The starting design is an 83-residue helical minibinder set against a DUF4274 domain-containing protein from Flavobacteriales, a target whose sequence may be only one domain of the full protein. The structures and all the effects on binding described here come from a prediction model's computed view of the interface; nothing has been measured.

Target sequence: MSTKELFVTDNAIDLAIERLENMDTTEINNLFETLSHDQPYLMGFVVGLGEGLDNNEAEEDLFYLTMVIWHSIELSQNDKTIKIEEDKLKELEEKMMNRFDEVMSFTDENEEDEIAQMIATSSQPALVSYLADEFFSDEYTNLAEEKVAKMFSCMSVVAEKLAER
Starting design: RKEEKKIAYALSFLLAFLKILVKEPSNGDSISDETIEFYVSVAKKVIDRVGDKASDEVRKIIEEIKSLIDELEDYVEKERRKR

The two are predicted to dock like this:
Amino acid sequence: MSTKELFVTDNAIDLAIERLENMDTTEINNLFETLSHDQPYLMGFVVGLGEGLDNNEAEEDLFYLTMVIWHSIELSQNDKTIKIEEDKLKELEEKMMNRFDEVMSFTDENEEDEIAQMIATSSQPALVSYLADEFFSDEYTNLAEEKVAKMFSCMSVVAEKLAER
Amino acid sequence: RKEEKKIAYALSFLLAFLKILVKEPSNGDSISDETIEFYVSVAKKVIDRVGDKASDEVRKIIEEIKSLIDELEDYVEKERRKR
Repeated sequence: MSTKELFVTDNAIDLAIERLENMDTTEINNLFETLSHDQPYLMGFVVGLGEGLDNNEAEEDLFYLTMVIWHSIELSQNDKTIKIEEDKLKELEEKMMNRFDEVMSFTDENEEDEIAQMIATSSQPALVSYLADEFFSDEYTNLAEEKVAKMFSCMSVVAEKLAER
Repeated sequence: RKEEKKIAYALSFLLAFLKILVKEPSNGDSISDETIEFYVSVAKKVIDRVGDKASDEVRKIIEEIKSLIDELEDYVEKERRKR
């Protein structure tokens, strides 16, 4: 096992968020330009998905979380992410839809256990846990359950794919 | 404040993406006119949400986005005339 293939840690996620919060406009624009050069097809995928949510705040959250995910992976691996090529987007969408179906099948009685299982078996447990905290907290109680499940499924699948070496 | 910061991130995301999109048509890659128009419409909706409440920094980003939108719309119009 190489150090580059270790899980993204809670500390790396916290550092990414702290850095994003403290960057000035020039630094943020340069960082987003790097993302666009490294992951152009992923950015288009996220833009399309965000429009489909038909909710302004949810769309903005997807763009922000994509940057948090991407930046925390690059900080943790200390290397550029591997470009997700256009022909891999269909695979990504299929994984997202399968996870969406799984999340929508949760009952009130089993949701906590199922989310914990999903985190424990993920290739990126810290990232998926962070996303679960973001999407299944009280903060999103005003958004339709289907939209929350779609956002979580999208961002968690993206996180796992983007972190692959 | 939190909301302004998220809006700024979304605009910076879109700005960076549109810069690549302008470059891809120039390279001869096959991106459909409908796909370009879709991304342009998304960008327009995001800037319309900001309105005139934007800080000077956010307004500068919006102006760059508007310029890229104009370039993309001009490109699409020129490609349709070739057909």

The binder lays its first helix along a groove of the target and supports it with the second. The center is greasy: binder Phe13 and Phe17 reach target Phe32, Met43, Val47 and Phe63, while Leu14 rests on Phe63. Binder Tyr9 covers target Leu20, Ile28, Phe32 and Tyr64, and its side chain hydrogen-bonds to the backbone of Leu20. Around this center the target is strongly acidic, and the binder answers with bases: Lys6 pairs with target Asp61, Lys19 with Glu33, Lys45 with Glu51, and Arg49 with Glu59 and Glu60. On the third helix, binder Glu57 hydrogen-bonds to target Thr25.

The first candidate carries R49F, on the second helix. Arg49 hydrogen-bonds to target Asn56 and forms salt bridges with Glu59 and Glu60. The candidate ranks lower than the starting design, which remains the running best. Phe49 still lies against Asn56, but the hydrogen bond and both salt bridges are gone. The likely reason is that an uncharged ring cannot replace a positive charge beside two acids.

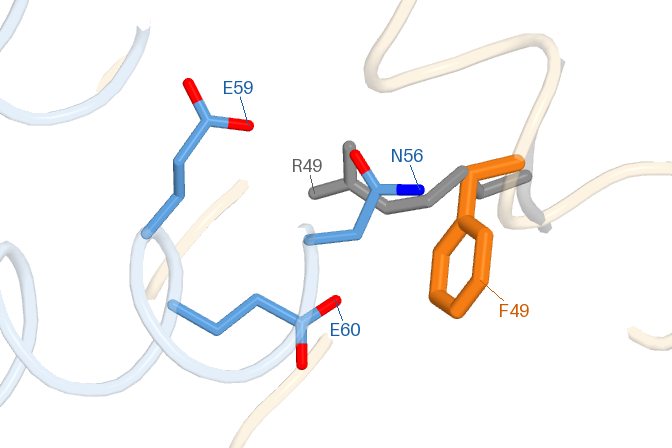
R49F in close-up, with the old side chain in gray, the new one in orange and target residues Asn56, Glu59 and Glu60 in blue. The close-ups each come from a single predicted structure, whose polar contacts are dashed; the text follows the consensus of the predictions, so the two can differ.

The next candidate makes the replacement F38Y, also on the second helix, where Phe38 rests against target Gly48 and Glu51. It ranks far lower, and the running best is unchanged. Tyr38 keeps its contact with Glu51 but loses Gly48, and elsewhere the salt bridge between binder Lys19 and target Glu33 disappears. The added hydroxyl brings size and polarity without any new hydrogen bond to the target, which may be part of the cost.

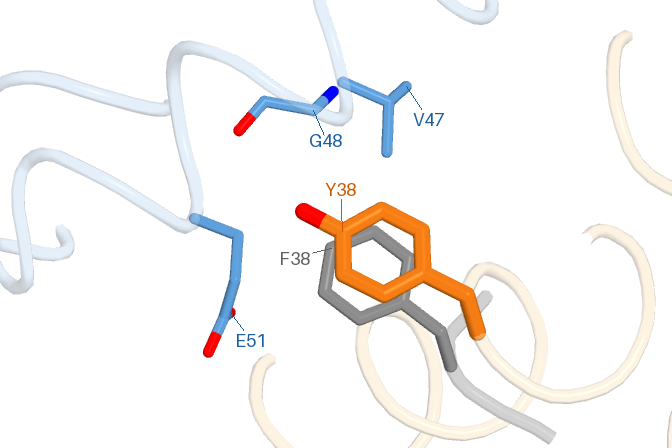
F38Y beside target residues Val47, Gly48 and Glu51.

Two replacements arrive together in the following candidate: K6R on the first helix and E57M on the third. Lys6 pairs with target Asp61, and binder Glu57 hydrogen-bonds to target Thr25. Together they are predicted to destabilize the complex, so neither is carried forward. Arg6 keeps the salt bridge and adds contact with target Tyr64, whereas Met57 has only a marginal touch on Thr25. The lost hydrogen bond is a plausible cause, but the pair cannot be separated here.

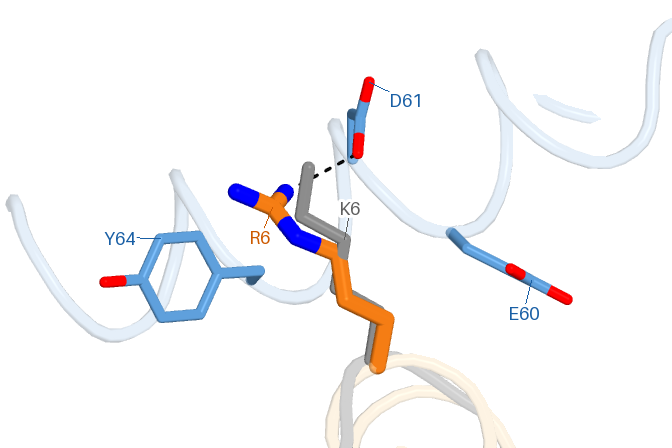
K6R beside target residues Glu60, Asp61 and Tyr64.

At position 45 on the second helix, a candidate tests K45L. Lys45 forms a salt bridge with target Glu51. The replacement is predicted to be severely damaging, and the running best stays in place. The model does not settle on a position for Leu45, so no new contact can be described. What is certain is that leucine has no charge to offer Glu51, and this probably accounts for much of the loss.

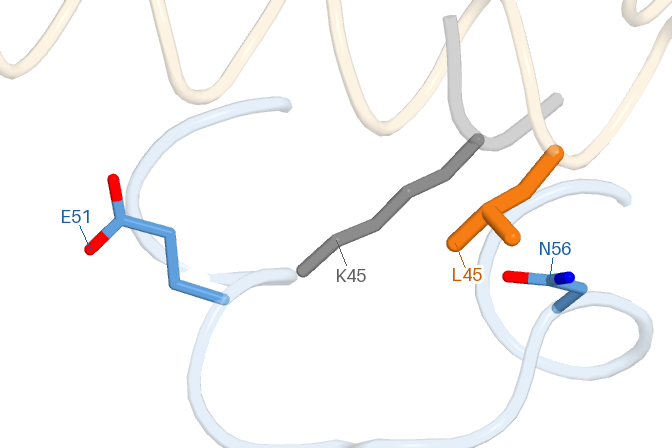
K45L beside target residues Glu51 and Asn56.

Near the end of the first helix, another candidate carries E24M. Glu24 has no steady contact with the target. The replacement is expected to enhance affinity, and this candidate becomes the running best. Met24 now lies against target Tyr41, and the gain probably reflects a flexible, nonpolar side chain meeting an aromatic one where the acid had found no partner.

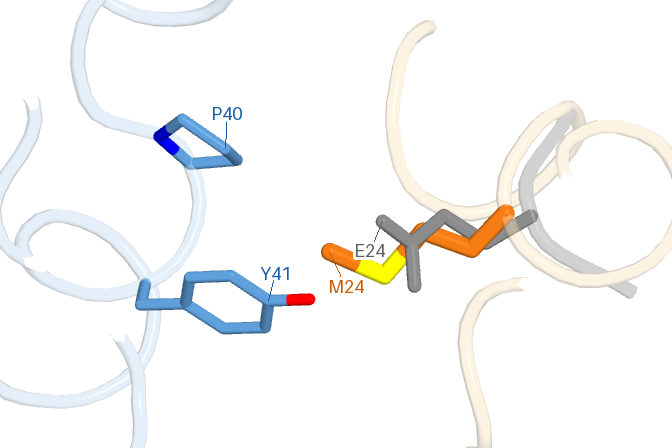
E24M beside target residues Pro40 and Tyr41.

With Met24 in place, the next candidate makes the replacement A10R in the middle of the first helix. Ala10 is a small residue lying against target Glu60 and Phe63. The candidate ranks far lower and is set aside. This happens even though Arg10 forms salt bridges with both Glu59 and Glu60. Meanwhile binder Leu14 loses Phe63, the backbone of Ala16 loses its hydrogen bond to Ser36, and Arg49 loses its pairing with Glu60. Arginine's bulk probably disturbs a close-fitting stretch, and the new charge pairs do not make up for it.

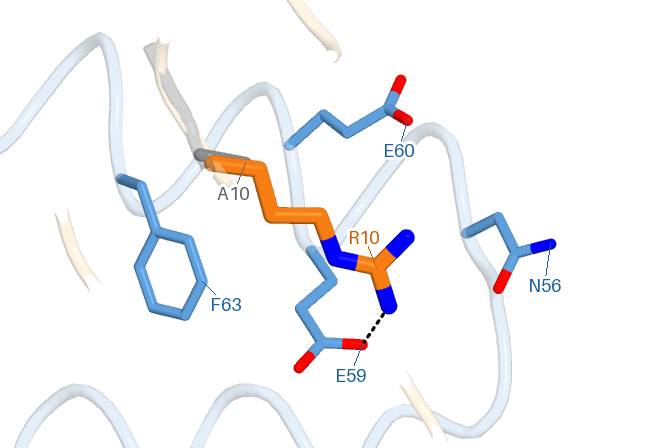
A10R beside target residues Asn56, Glu59, Glu60 and Phe63.

Position 45 returns with K45Y, again replacing the lysine that pairs with target Glu51. The complex is predicted to be strongly destabilized, and the running best holds. Tyr45 gains a hydrogen bond to target Asp54 and touches Glu59, yet the salt bridge with Glu51 is lost, as is the one between Arg49 and Glu60. As with leucine, the missing positive charge is the likeliest explanation.

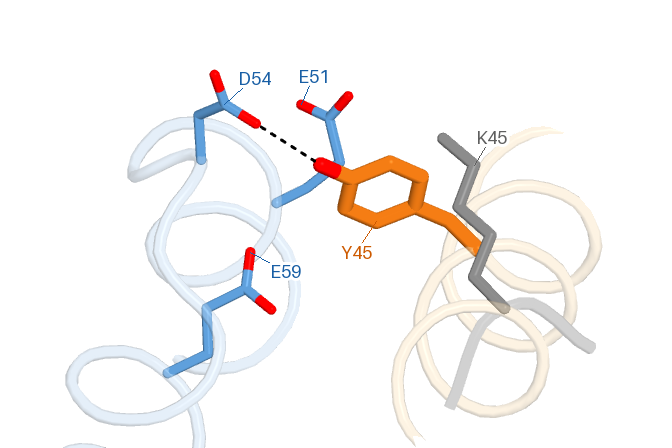
K45Y beside target residues Glu51, Asp54 and Glu59.

The next candidate brings L14F, on the first helix, where Leu14 rests on target Phe63. It ranks higher and becomes the running best, now holding both Met24 and Phe14. The new ring keeps Phe63 and also reaches Val47. Two contacts fade elsewhere: Phe13 with Thr66, and the hydrogen bond from Tyr39 to the backbone of Gly44. The larger nonpolar surface at position 14 apparently outweighs them.

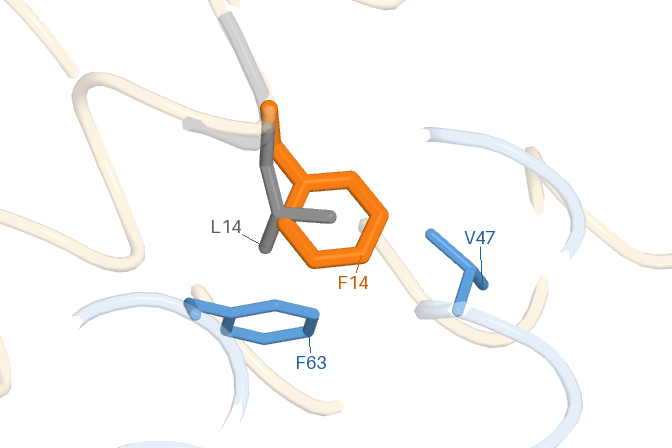
L14F beside target residues Val47 and Phe63.

R49H revisits the arginine that holds target Asn56, Glu59 and Glu60. This replacement is expected to reduce affinity, and the running best does not change. His49 keeps the hydrogen bond to Asn56 but forms neither salt bridge. Since the Asn56 contact survives, the lost charge pairs are the more likely source of the penalty, in keeping with the phenylalanine result.

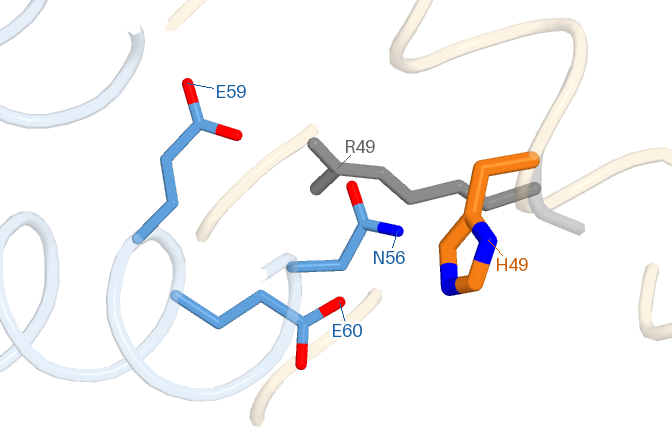
R49H beside target residues Asn56, Glu59 and Glu60.

A double candidate follows, with Y9I on the first helix and K45E on the second. Tyr9 hydrogen-bonds to the backbone of target Leu20 and covers Ile28, Phe32 and Tyr64; Lys45 pairs with Glu51. The two together rank far lower, and neither is kept. Ile9 loses the hydrogen bond and the contact with Ile28, while Glu45 puts a negative charge near the like charge of target Glu51. That repulsion is a reasonable suspect, though the share owed to each replacement is unknown.

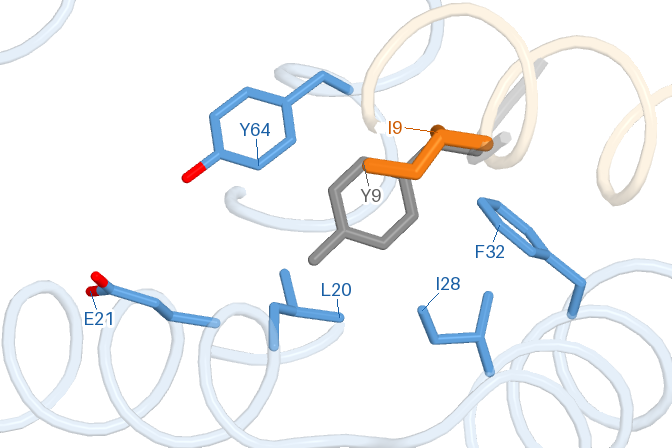
Y9I beside target residues Leu20, Glu21, Ile28, Phe32 and Tyr64.

The next pair is R1M, at the loose start of the chain, and A8L, on the first helix. Neither Arg1 nor Ala8 has a steady contact with the target. The pair is predicted to be advantageous, and both replacements enter the running best. Met1 still finds no steady partner, and Leu8 only grazes target Thr25 and Ile28. These contacts are too thin to explain the gain, or to divide it between the two.

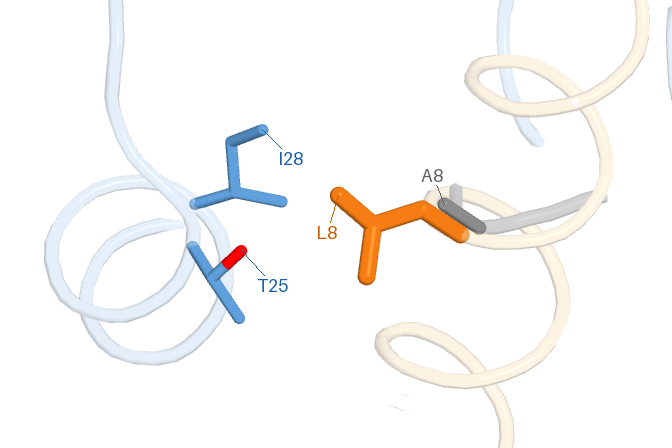
A8L beside target residues Thr25 and Ile28.

K6R comes back in another candidate, this time with P25V at the end of the first helix. Lys6 pairs with target Asp61, while Pro25 touches nothing steadily. The candidate ranks higher, and both replacements are carried forward. Arg6 keeps Asp61 and extends over target Glu57 and Glu60; Val25 remains without a steady contact. A longer basic side chain among several acids offers a likely reason, but P25V may also contribute.

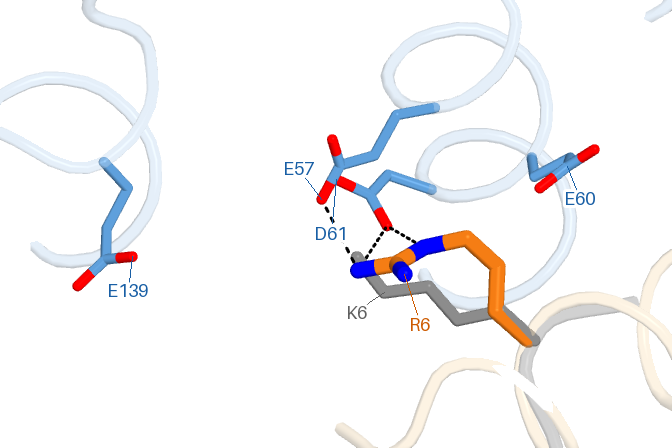
K6R beside target residues Glu57, Glu60 and Asp61.

Y9F and V46I make up the following candidate. Tyr9 has its hydrogen bond to the Leu20 backbone and its nonpolar neighbors; Val46, on the second helix, has no steady contact. The pair is predicted to be tolerated, with essentially no change, and the running best is retained. Phe9 gives up the hydrogen bond but still covers Leu20, Ile28, Phe32 and Tyr64, while Ile46 lightly meets Glu59 and Phe63. The retained aromatic contact may offset the lost bond.

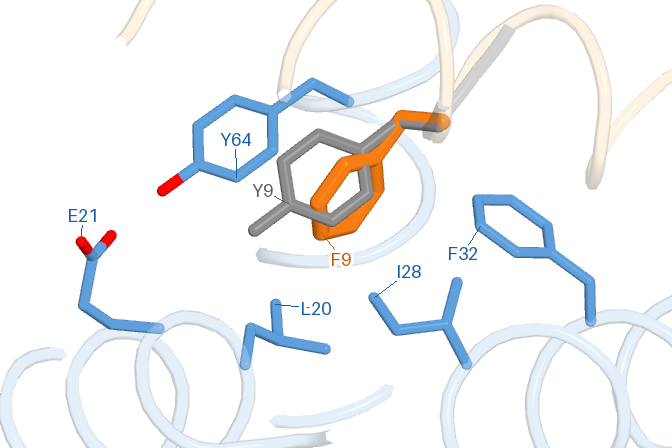
Y9F beside target residues Leu20, Glu21, Ile28, Phe32 and Tyr64.

Y9F then appears alone, removing the same hydroxyl from the same setting. Once more the candidate ranks about level with the running best, which stays as it is. Phe9 covers the same four target residues, and Lys5 now hydrogen-bonds to the Leu20 backbone. This isolates the replacement and suggests that the ring matters more than the hydroxyl.

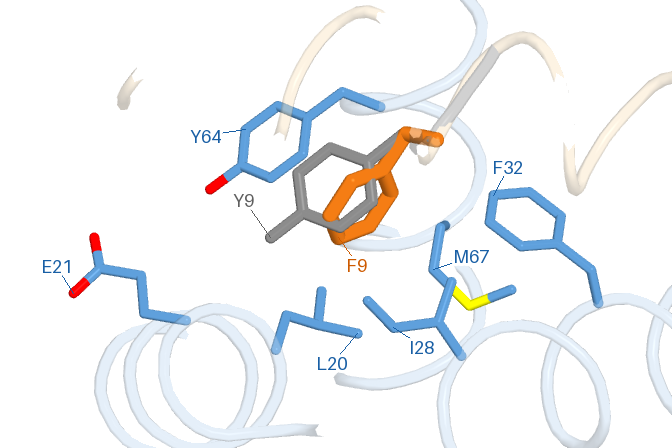
Y9F as a lone replacement, beside target residues Leu20, Ile28, Phe32, Tyr64 and Met67.

F17L turns to the middle of the first helix, where Phe17 spans target Met43, Gly44 and Val47. The candidate ranks lower and is not adopted. Leu17 keeps only Met43, probably because the smaller side chain covers less of the surface.

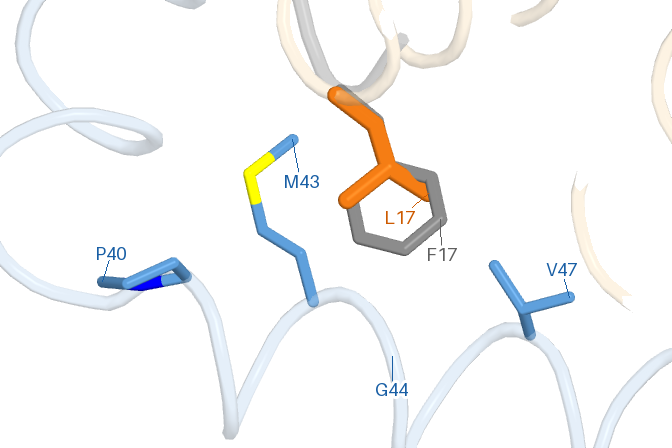
F17L beside target residues Pro40, Met43, Gly44 and Val47.

The last candidate combines L15F with F17I. Leu15 only grazes target Asn29, and Phe17 holds Met43, Gly44 and Val47. Together they are predicted to be highly damaging, and the running best stands. Phe15 gains firmer contact with Asn29, but Ile17 keeps only Met43, and Met24 loses Tyr41. Reduced coverage at position 17 is again a likely factor, though L15F may share the blame.

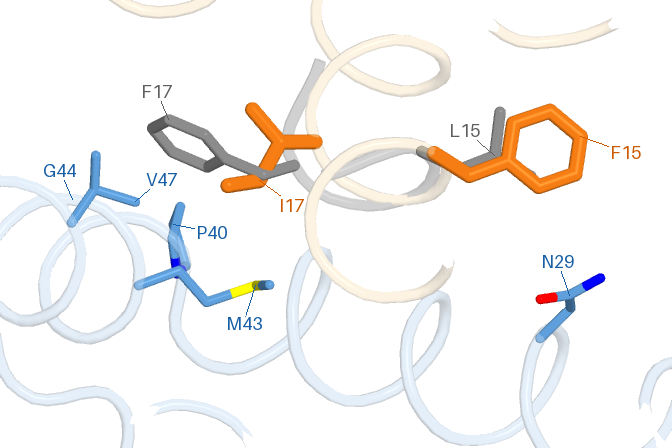
L15F and F17I beside target residues Asn29, Pro40, Met43, Gly44 and Val47.

The overall best is therefore the candidate that brought in K6R and P25V, which also carries R1M, A8L, L14F and E24M. It ranks far higher than the starting design.

Final design: MKEEKRILYALSFFLAFLKILVKMVSNGDSISDETIEFYVSVAKKVIDRVGDKASDEVRKIIEEIKSLIDELEDYVEKERRKR

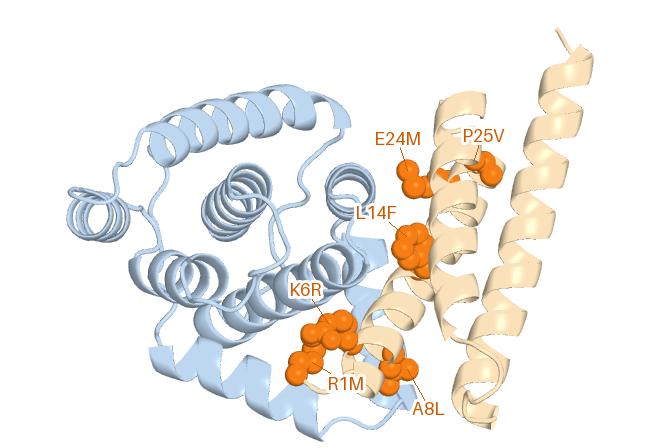
The whole final complex, with the target in pale blue, the binder in pale orange and the side chains that differ from the start as orange spheres.

This target wants a binder that is nonpolar at the center and basic at the rim. Along the first helix, the predictions favor phenylalanine at 14 and 17, an aromatic ring at 9 with or without its hydroxyl, and methionine at 24 against target Tyr41. Position 10 favors small alanine over arginine, even with acids in reach. On the second helix, they favor phenylalanine over tyrosine at 38, lysine at 45 facing target Glu51, and arginine at 49 facing Glu59 and Glu60. Arginine at 6 looks promising near Asp61, but it was only tried alongside other changes, as was the loss of glutamate at 57. The benefits of R1M, A8L and P25V likewise remain unassigned. Binder Phe13, Tyr39 and Val42 also line the interface, but no replacement tests them. What the predictions advise against is removing positive charge beside the target's acids, trimming the ring at 17, or trading a close nonpolar fit for an extra polar contact.